# Changing a minibinder against a Sulfitobacter resolvase domain

The target is the N-terminal domain of a resolvase from Sulfitobacter. Its site spans two helices and nearby loops, and mixes aromatic and aliphatic side chains with acidic and other polar ones.

Target sequence: MPAYLISYSTATEQTRADLDEFMDVLGAVPLGECLCGLEMNLGLDAFRDWLTSQLEECDALVVIELRPRFKQSSQNLSREAVAWLEEMLKPRAV

Starting design, a helical minibinder of 86 residues: SSELRERIRRRLRILRNLFRRLAEALENGADPEVLRYFAKIFMARFRKLKEHYSDDDIDEEIKREMKELKKEMEEFLEEIEEKLKQ

The predicted pose of the binder on its target:
């Protein structure tokens, strides 16, 4: 199942709050103030198109699909966040 | 308790608002496959919410709100499935 890193920056607080709520209900794991991780069975293009439709033209969005064996380095993250990153990046059996 | 009931109402309001956004997106031409995917996740969250609290933890108003939301979610999924057949 695909896993994503998502960061968004919005001009209005209501847009941020609505999107935060959406991500929370989807089960996103907070990885930082502007960054969350989410595992879901939806392709990158469809997910990005949805997120873009929820944002204004001036809003910023970054979505990165994680792959097994991607390297990561983190400092001072919660145990949940570290565990999530480790699980998403570990090698997968064929 | 009053605090527990307020927490339940807040969670129901969140789910209803999220479904309303899916309905608006459908009217605006969003991909029904994507909307179905999100709707099924939100329904699963609703079922877990209902399962987590016993009948003794909720009053008749909350029971009515849950029944109404469930009906709205089911009707939306029926509409989506119909559009996917077209």
């Amino acid at each position: 199942m695909p896993a994503y890193l998502i960061s968004y920056s919005t001009a209005t607080e209501q847009t941020r709050a609505d999107l935060d709520e959406f991500m929370d209900v989807l089960g996103a794991v907070p990885l930082g103030e502007c960054l969350c991780g989410l595992e879901m069975n939806l392709g990158l293009d469809a997910f990005r198109d949805w997120l873009t439709s929820q944002l204004e033209e001036c809003d910023a969005l970054v979505v990165i699909e994680l792959r097994p064996r991607f390297k990561q380095s983190s400092q001072n993250l919660s145990r949940e966040a570290v565990a999530w990153l480790e699980e998403m990046l570990k090698p997968r059996a064929v | 308790s009053s605090e527990l009931r307020e927490r339940i109402r807040r969670r129901l309001r969140i789910l209803r608002n999220l479904f309303r956004r899916l309905a608006e997106a459908l009217e605006n031409g969003a991909d029904p496959e994507v909307l179905r995917y999100f709707a099924k996740i939100f329904m699963a969250r609703f079922r877990k919410l209902k399962e987590h609290y016993s009948d003794d933890d909720i009053d008749e108003e909350i029971k009515r709100e849950m029944k109404e939301l469930k009906k709205e979610m089911e009707e939306f999924l029926e509409e989506i499935e119909e559009k996917l057949k077209q």

Every structure and outcome here is computed, and none is measured. Each variant is made from the working design, the best so far, and compared with it. Its changes carry forward only if it ranks higher. Residues belong to the binder unless identified as the target's.

1. What does Leu22Ile/Phe38Pro do, given that Leu22 in helix 1 rests on target Trp50, and Phe38 in helix 2 sits among target Phe22, Leu26, Met40, Leu42 and Trp50? The variant ranks far lower than the start, and no reliable placement on the target emerges. Proline removes a large ring and tends to break helices, which makes it the likelier cause, although the two changes are not separated.

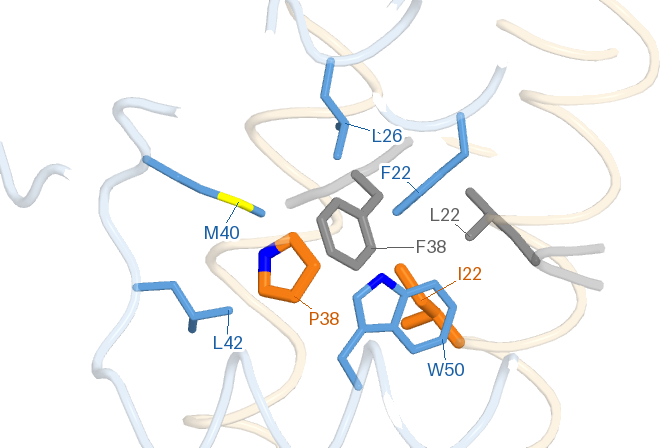
Phe38Pro and Leu22Ile, with old side chains gray, new ones orange, and target Phe22, Leu26, Met40, Leu42 and Trp50 blue. Here and below, any dashes link polar atoms that lie close in one sampled model; the discussion ignores those that don't recur across predictions.

2. In helix 2, Leu35 touches target Trp50, while Phe42 lies against target Phe22 and Val25. How does Leu35Met/Phe42Ser fare? It ranks lower. Met35 keeps the tryptophan contact, but Ser42 only grazes target Val25. A small polar side chain probably leaves this hydrophobic patch poorly covered, though the methionine may also contribute.

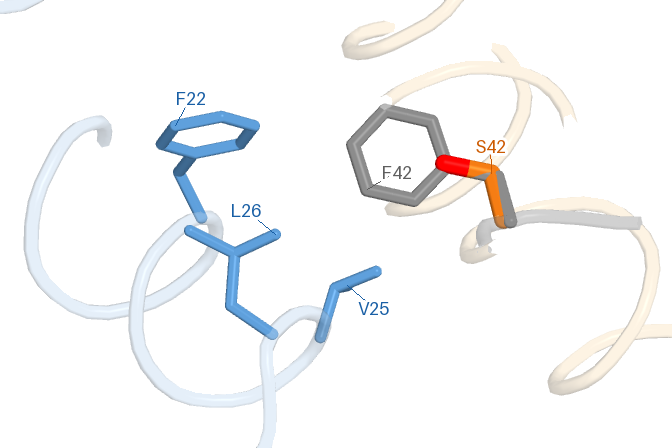
Phe42Ser beside target Phe22, Val25 and Leu26.

3. Arg21 forms a salt bridge with target Asp18 and a hydrogen bond to target Gln54. Leu22 meets target Trp50, and both Phe38 and Ile41 meet target Leu26. Where does Arg21Gln/Leu22Phe/Phe38Tyr/Ile41Leu rank? It falls far lower, with no dependable model of the complex. Losing the charge or reshaping the hydrophobic core of the interface could each explain this.

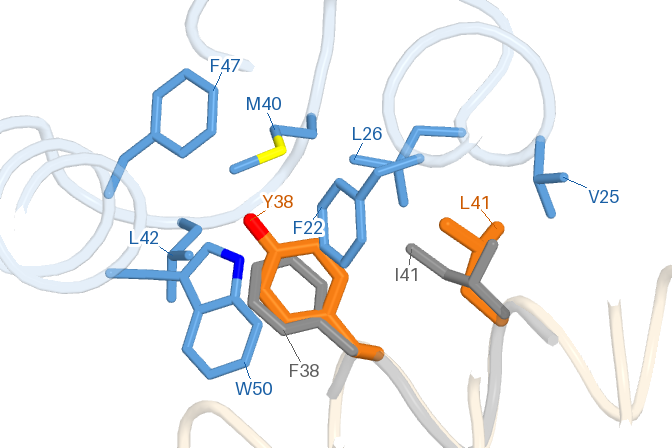
Phe38Tyr and Ile41Leu laid onto the earlier design's pose, near target Phe22, Leu26, Met40, Phe47 and Trp50.

4. What happens with Val34Tyr, where the valine in helix 2 leans on the target's loop residue Leu42? This single change ranks far lower and leaves the binder's position uncertain. The likely reason is that a space suited to valine cannot hold a long, rigid aromatic side chain.

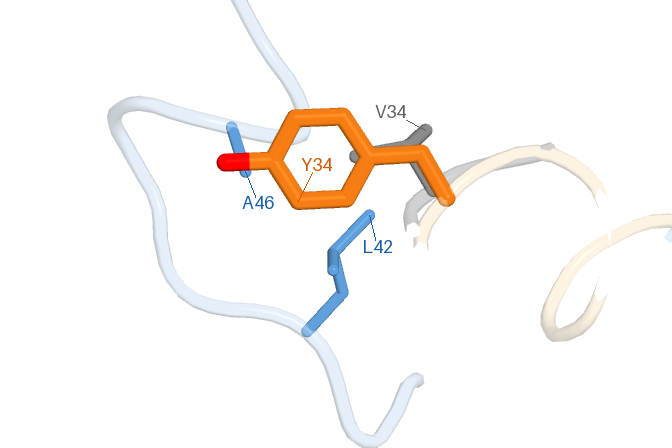
Val34Tyr with target Leu42 and Ala46.

5. Phe46 lies in helix 2 and has no lasting contact with the target. What is the effect of Phe46Leu? The variant ranks higher and becomes the working design. Leu46 has no lasting target contact either, so contacts do not explain the gain. An adjustment in how the binder's own helices fit together is one possibility.

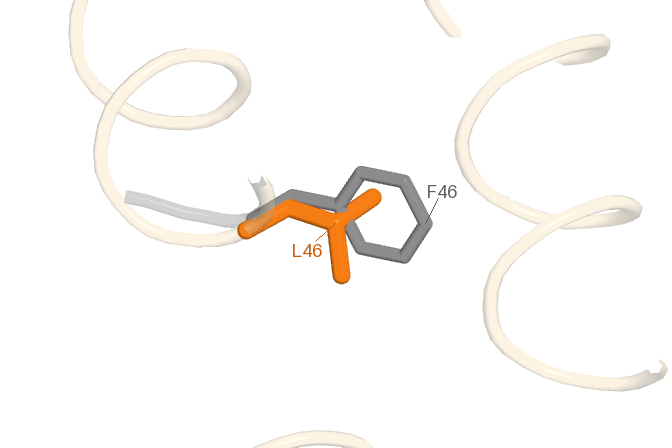
Phe46Leu, with no target residue close enough to draw.

6. How does Phe38His compare, exchanging the ring that lies among target Phe22, Leu26, Met40, Leu42 and Trp50 for another? It ranks far lower, and the complex cannot be modelled with confidence. Histidine is smaller and more polar, and its nitrogens would find few hydrogen-bond partners in this pocket. Aromatic character alone appears insufficient here.

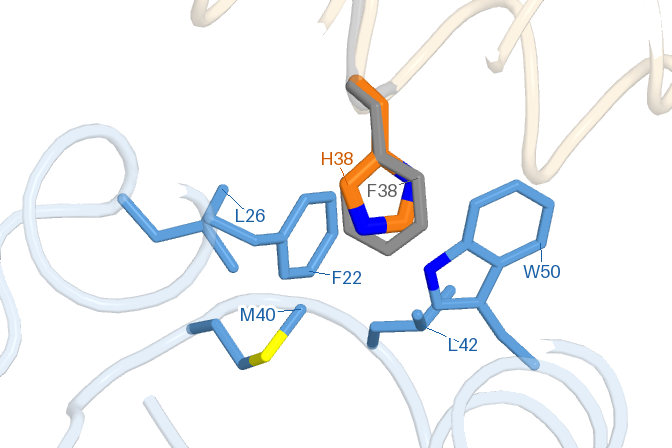
Phe38His laid onto the earlier design's pose, among target Phe22, Leu26, Met40, Leu42 and Trp50.

7. Arg21 pairs with target Asp18 and Gln54, and Arg45 in helix 2 donates a hydrogen bond to the backbone of target Val25. What follows from Arg21Thr/Arg45Phe? The result is a far lower rank and no trustworthy pose. Threonine cannot form the salt bridge and a phenyl ring cannot supply the hydrogen bond, so either loss may be responsible.

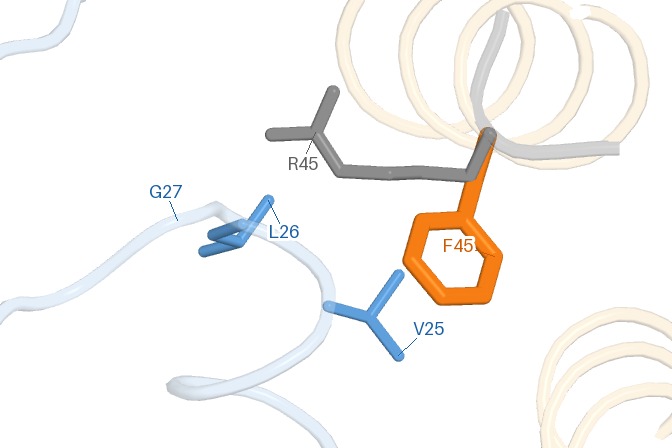
Arg45Phe laid onto the earlier design's pose, beside target Val25, Leu26 and Gly27.

8. What does Leu22Tyr/Ala25Met/Val34Phe/Arg45His do, when Leu22 and Ala25 touch target Trp50, Val34 touches target Leu42, and Arg45 bonds to the backbone of target Val25? The variant ranks far lower, without a settled position on the target. Three side chains grow in one region, which suggests crowding. Phe34 echoes the tyrosine of variant 4, but its share cannot be isolated.

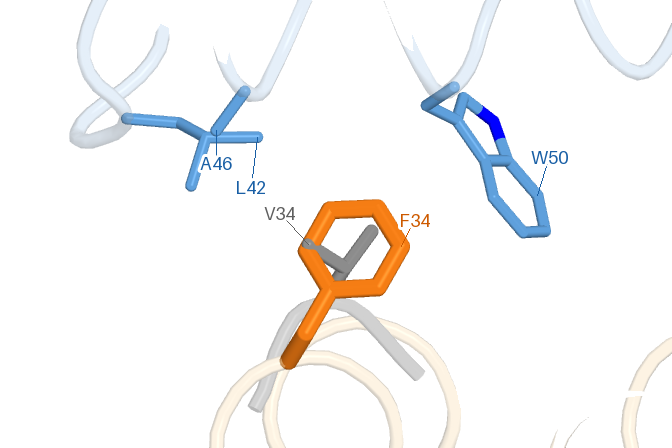
Val34Phe near target Leu42, Ala46 and Trp50.

9. Tyr37 lies along the target's loop at Met40, Asn41 and Leu42, and hydrogen-bonds to that asparagine's backbone. Next to it, Phe38 fills the hydrophobic pocket. How does Tyr37Ile/Phe38Leu rank? Far lower, and no convincing arrangement is predicted. Both replacements are hydrophobic, but they offer less surface and no hydroxyl, so size and shape probably matter as well.

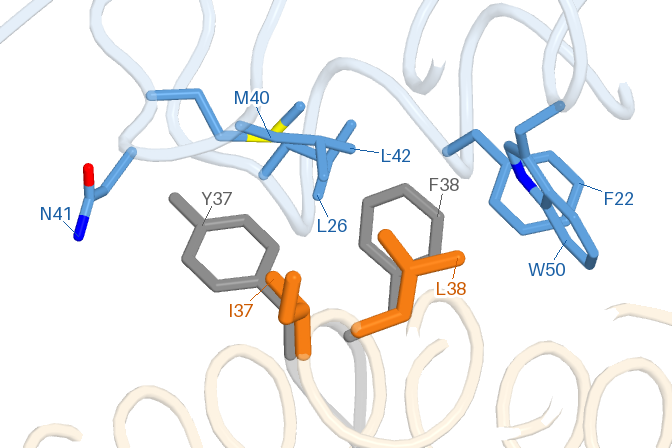
Phe38Leu and Tyr37Ile with target Phe22, Leu26, Met40, Asn41, Leu42 and Trp50.

10. What comes of Arg21Glu, at the helix 1 position that reaches target Asp18 and Gln54? The variant ranks far lower. Glu21 puts a negative charge close to that of target Asp18, so a modelled attraction becomes a likely repulsion. As the only change, it gives good evidence that charge matters at this position.

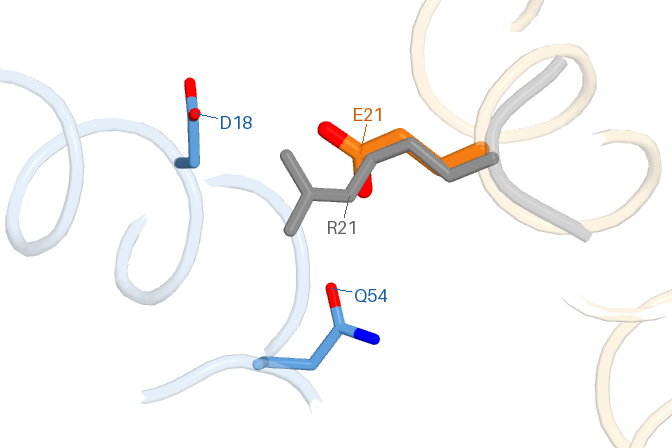
Arg21Glu facing target Asp18 and Gln54.

11. In helix 1, Leu15 contacts target Val25 and Leu22 contacts target Trp50. Where does Leu15Ile/Leu22Thr land? It ranks far lower. Both new residues only brush their partners, and the binder shifts. Arg11 gains a salt bridge with target Glu21, and both Arg11 and Ile14 now touch target Val25. Leu18 loses that valine, however, and Arg21 loses its bonds to target Asp18 and Gln54. Side chains that branch near the backbone may lack the reach needed to hold this helix in place.

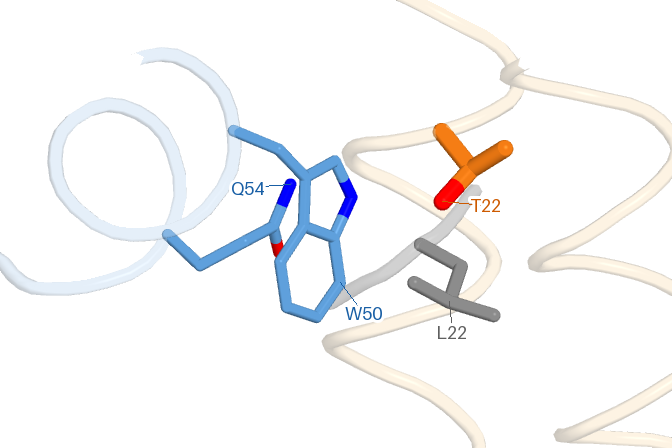
Leu22Thr beside target Trp50 and Gln54.

12. Leu18 covers target Phe22 and Val25, Arg21 pairs with target Asp18, and Leu35 and Phe38 both touch target Trp50. What is the result of Leu18Asn/Arg21His/Leu35Met/Phe38Leu? Its rank is far lower, and its placement is unresolved. A polar amide on a hydrophobic patch, a mostly uncharged histidine and a smaller pocket residue are all plausible causes.

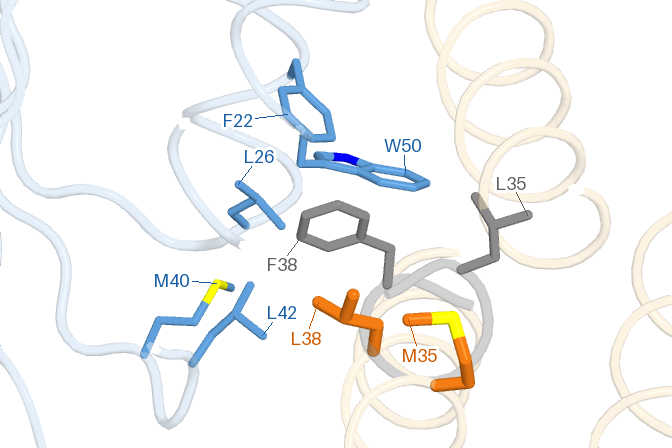
Phe38Leu and Leu35Met among target Phe22, Leu26, Met40, Leu42 and Trp50.

13. Arg21 bonds to target Asp18 and Gln54, whereas Arg47 in helix 2 and Glu60 and Lys85 in helix 3 have no persistent target contacts. How does Arg21Lys/Arg47Lys/Glu60Pro/Lys85Arg fare? It ranks higher, and all four changes enter the working design. Lys21 lies against target Asp18 and keeps the salt bridge, while the other three remain outside the interface. The hydrogen bond to target Gln54 is gone, so it seems dispensable. The contacts do not reveal which change brings the gain.

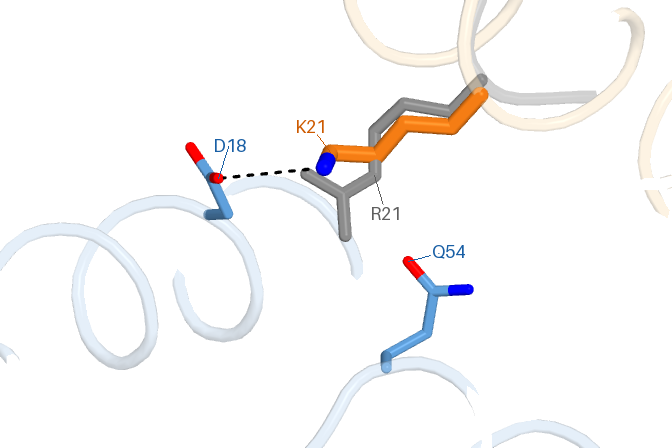
Arg21Lys with target Asp18 and Gln54.

14. What does Arg64Lys do at a helix 3 position with no lasting target contact? The rank is about the same, and the working design keeps Arg64. Lys64 also makes no regular contact, and exchanging one positive side chain for another here presumably alters little.

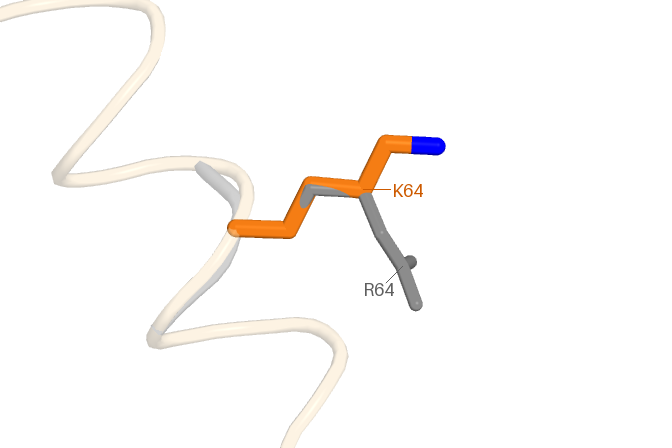
Arg64Lys, with no target residue near enough to show.

15. Lys21 pairs with target Asp18, Leu22 and Leu35 rest on target Trp50, and Ile41 meets target Leu26. How does Lys21Arg/Leu22Trp/Leu35Ile/Ile41Val compare? It comes out far lower. Arg21 keeps the salt bridge and regains target Gln54, and Val41 still reaches target Leu26. But Trp22 now lies on target Phe22, Ile35 scarcely reaches target Trp50, and the unchanged Phe42 loses target Phe22 and Val25. Since earlier working designs carry Arg21, disturbed hydrophobic packing is the likelier explanation.

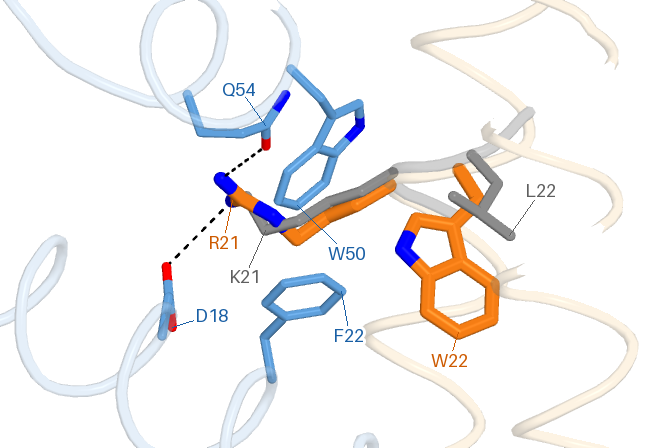
Lys21Arg and Leu22Trp near target Asp18, Phe22, Trp50 and Gln54.

16. With Leu35 on target Trp50 and Phe38 in the adjoining pocket, what follows from Leu35Trp/Phe38Tyr? The variant ranks far lower and yields no reliable complex. The new tryptophan may crowd the target's, and the tyrosine may bury a hydroxyl without a partner. Neither change is tested alone.

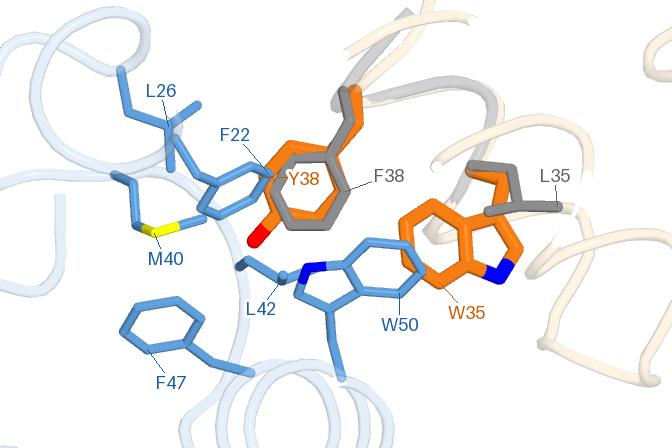
Phe38Tyr and Leu35Trp laid onto the earlier design's pose, with target Phe22, Leu26, Met40, Leu42, Phe47 and Trp50.

17. Ala25 in helix 1 touches target Trp50, and Val34 in helix 2 touches target Leu42. Where does Ala25Gly/Val34Thr rank? It ranks higher, so both changes join the working design. Gly25 only skims target Trp50, and Thr34 lightly touches target Leu42, Ala46 and Trp50. These faint contacts do not account for the gain, and neither change can be credited alone. Threonine is about the size of valine, which fits the idea that position 34 has little spare room.

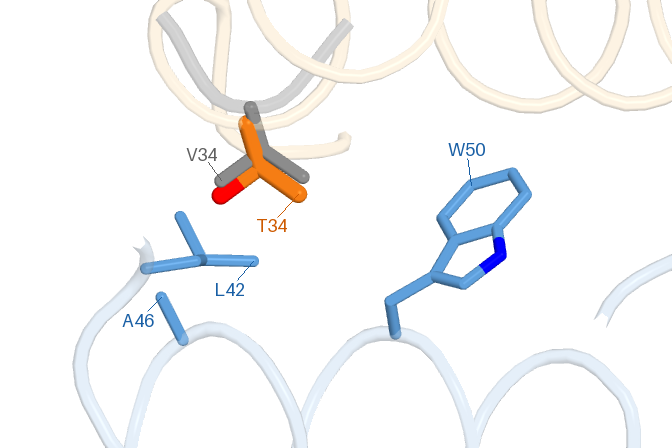
Val34Thr beside target Leu42, Ala46 and Trp50.

18. What is the effect of Ile14Leu/Ala30Ile, where Ile14 in helix 1 lies against target Glu21 and Ala30, in a loop, meets target Trp50? The variant ranks lower. Both contacts persist, while Leu14 adds target Val25, Ile30 adds target Ser53, and Thr34 settles onto target Leu42. The added contacts leave the drop unexplained, though a bulky branched residue might strain the loop.

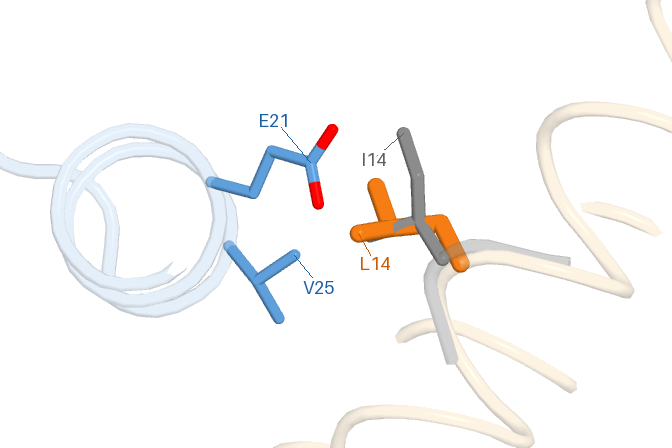
Ile14Leu with target Glu21 and Val25.

The best design overall is variant 17, which carries Arg21Lys/Ala25Gly/Val34Thr/Phe46Leu/Arg47Lys/Glu60Pro/Lys85Arg. It ranks far higher than the start, and its interface is predicted with confidence.

Final sequence: SSELRERIRRRLRILRNLFRKLAEGLENGADPETLRYFAKIFMARLKKLKEHYSDDDIDPEIKREMKELKKEMEEFLEEIEEKLRQ

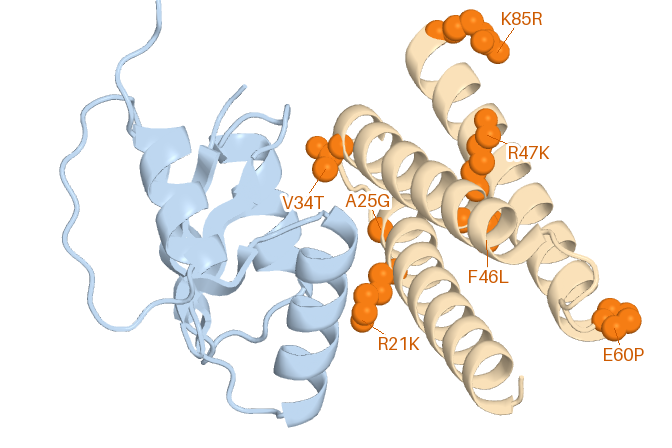
The whole final complex, with the target pale blue, the binder pale orange, and side chains that differ from the start as orange spheres.

For this target, the predictions favor two helices presenting a closely fitted hydrophobic face. At its center is Phe38, which in the final design touches target Phe22, Leu26, Leu42 and Trp50. Every variant replacing it ranks far lower, although only histidine is tried alone. Leu22, Leu35 and Ala30 meet target Trp50. Leu18 and Phe42 cover target Phe22 and Val25, supported by Leu15 on target Val25, Ile41 on target Leu26 and Ile14 on target Glu21.

Around that face, the predictions favor a positive side chain, lysine or arginine, at position 21 opposite target Asp18, and a compact one such as threonine or valine at 34. The higher-ranking designs all retain Tyr37 and Arg45, which hydrogen-bond to the target's backbone at Asn41 and Val25, though neither is changed in isolation.

The clearest things to avoid are a negative charge at 21, an aromatic ring at 34 and a polar ring at 38. Variants with several changes also argue against shrinking Phe42 or reshaping the leucines beside target Trp50. Extra contacts do not guarantee better predicted binding, and positions outside the interface, such as 46, are worth exploring.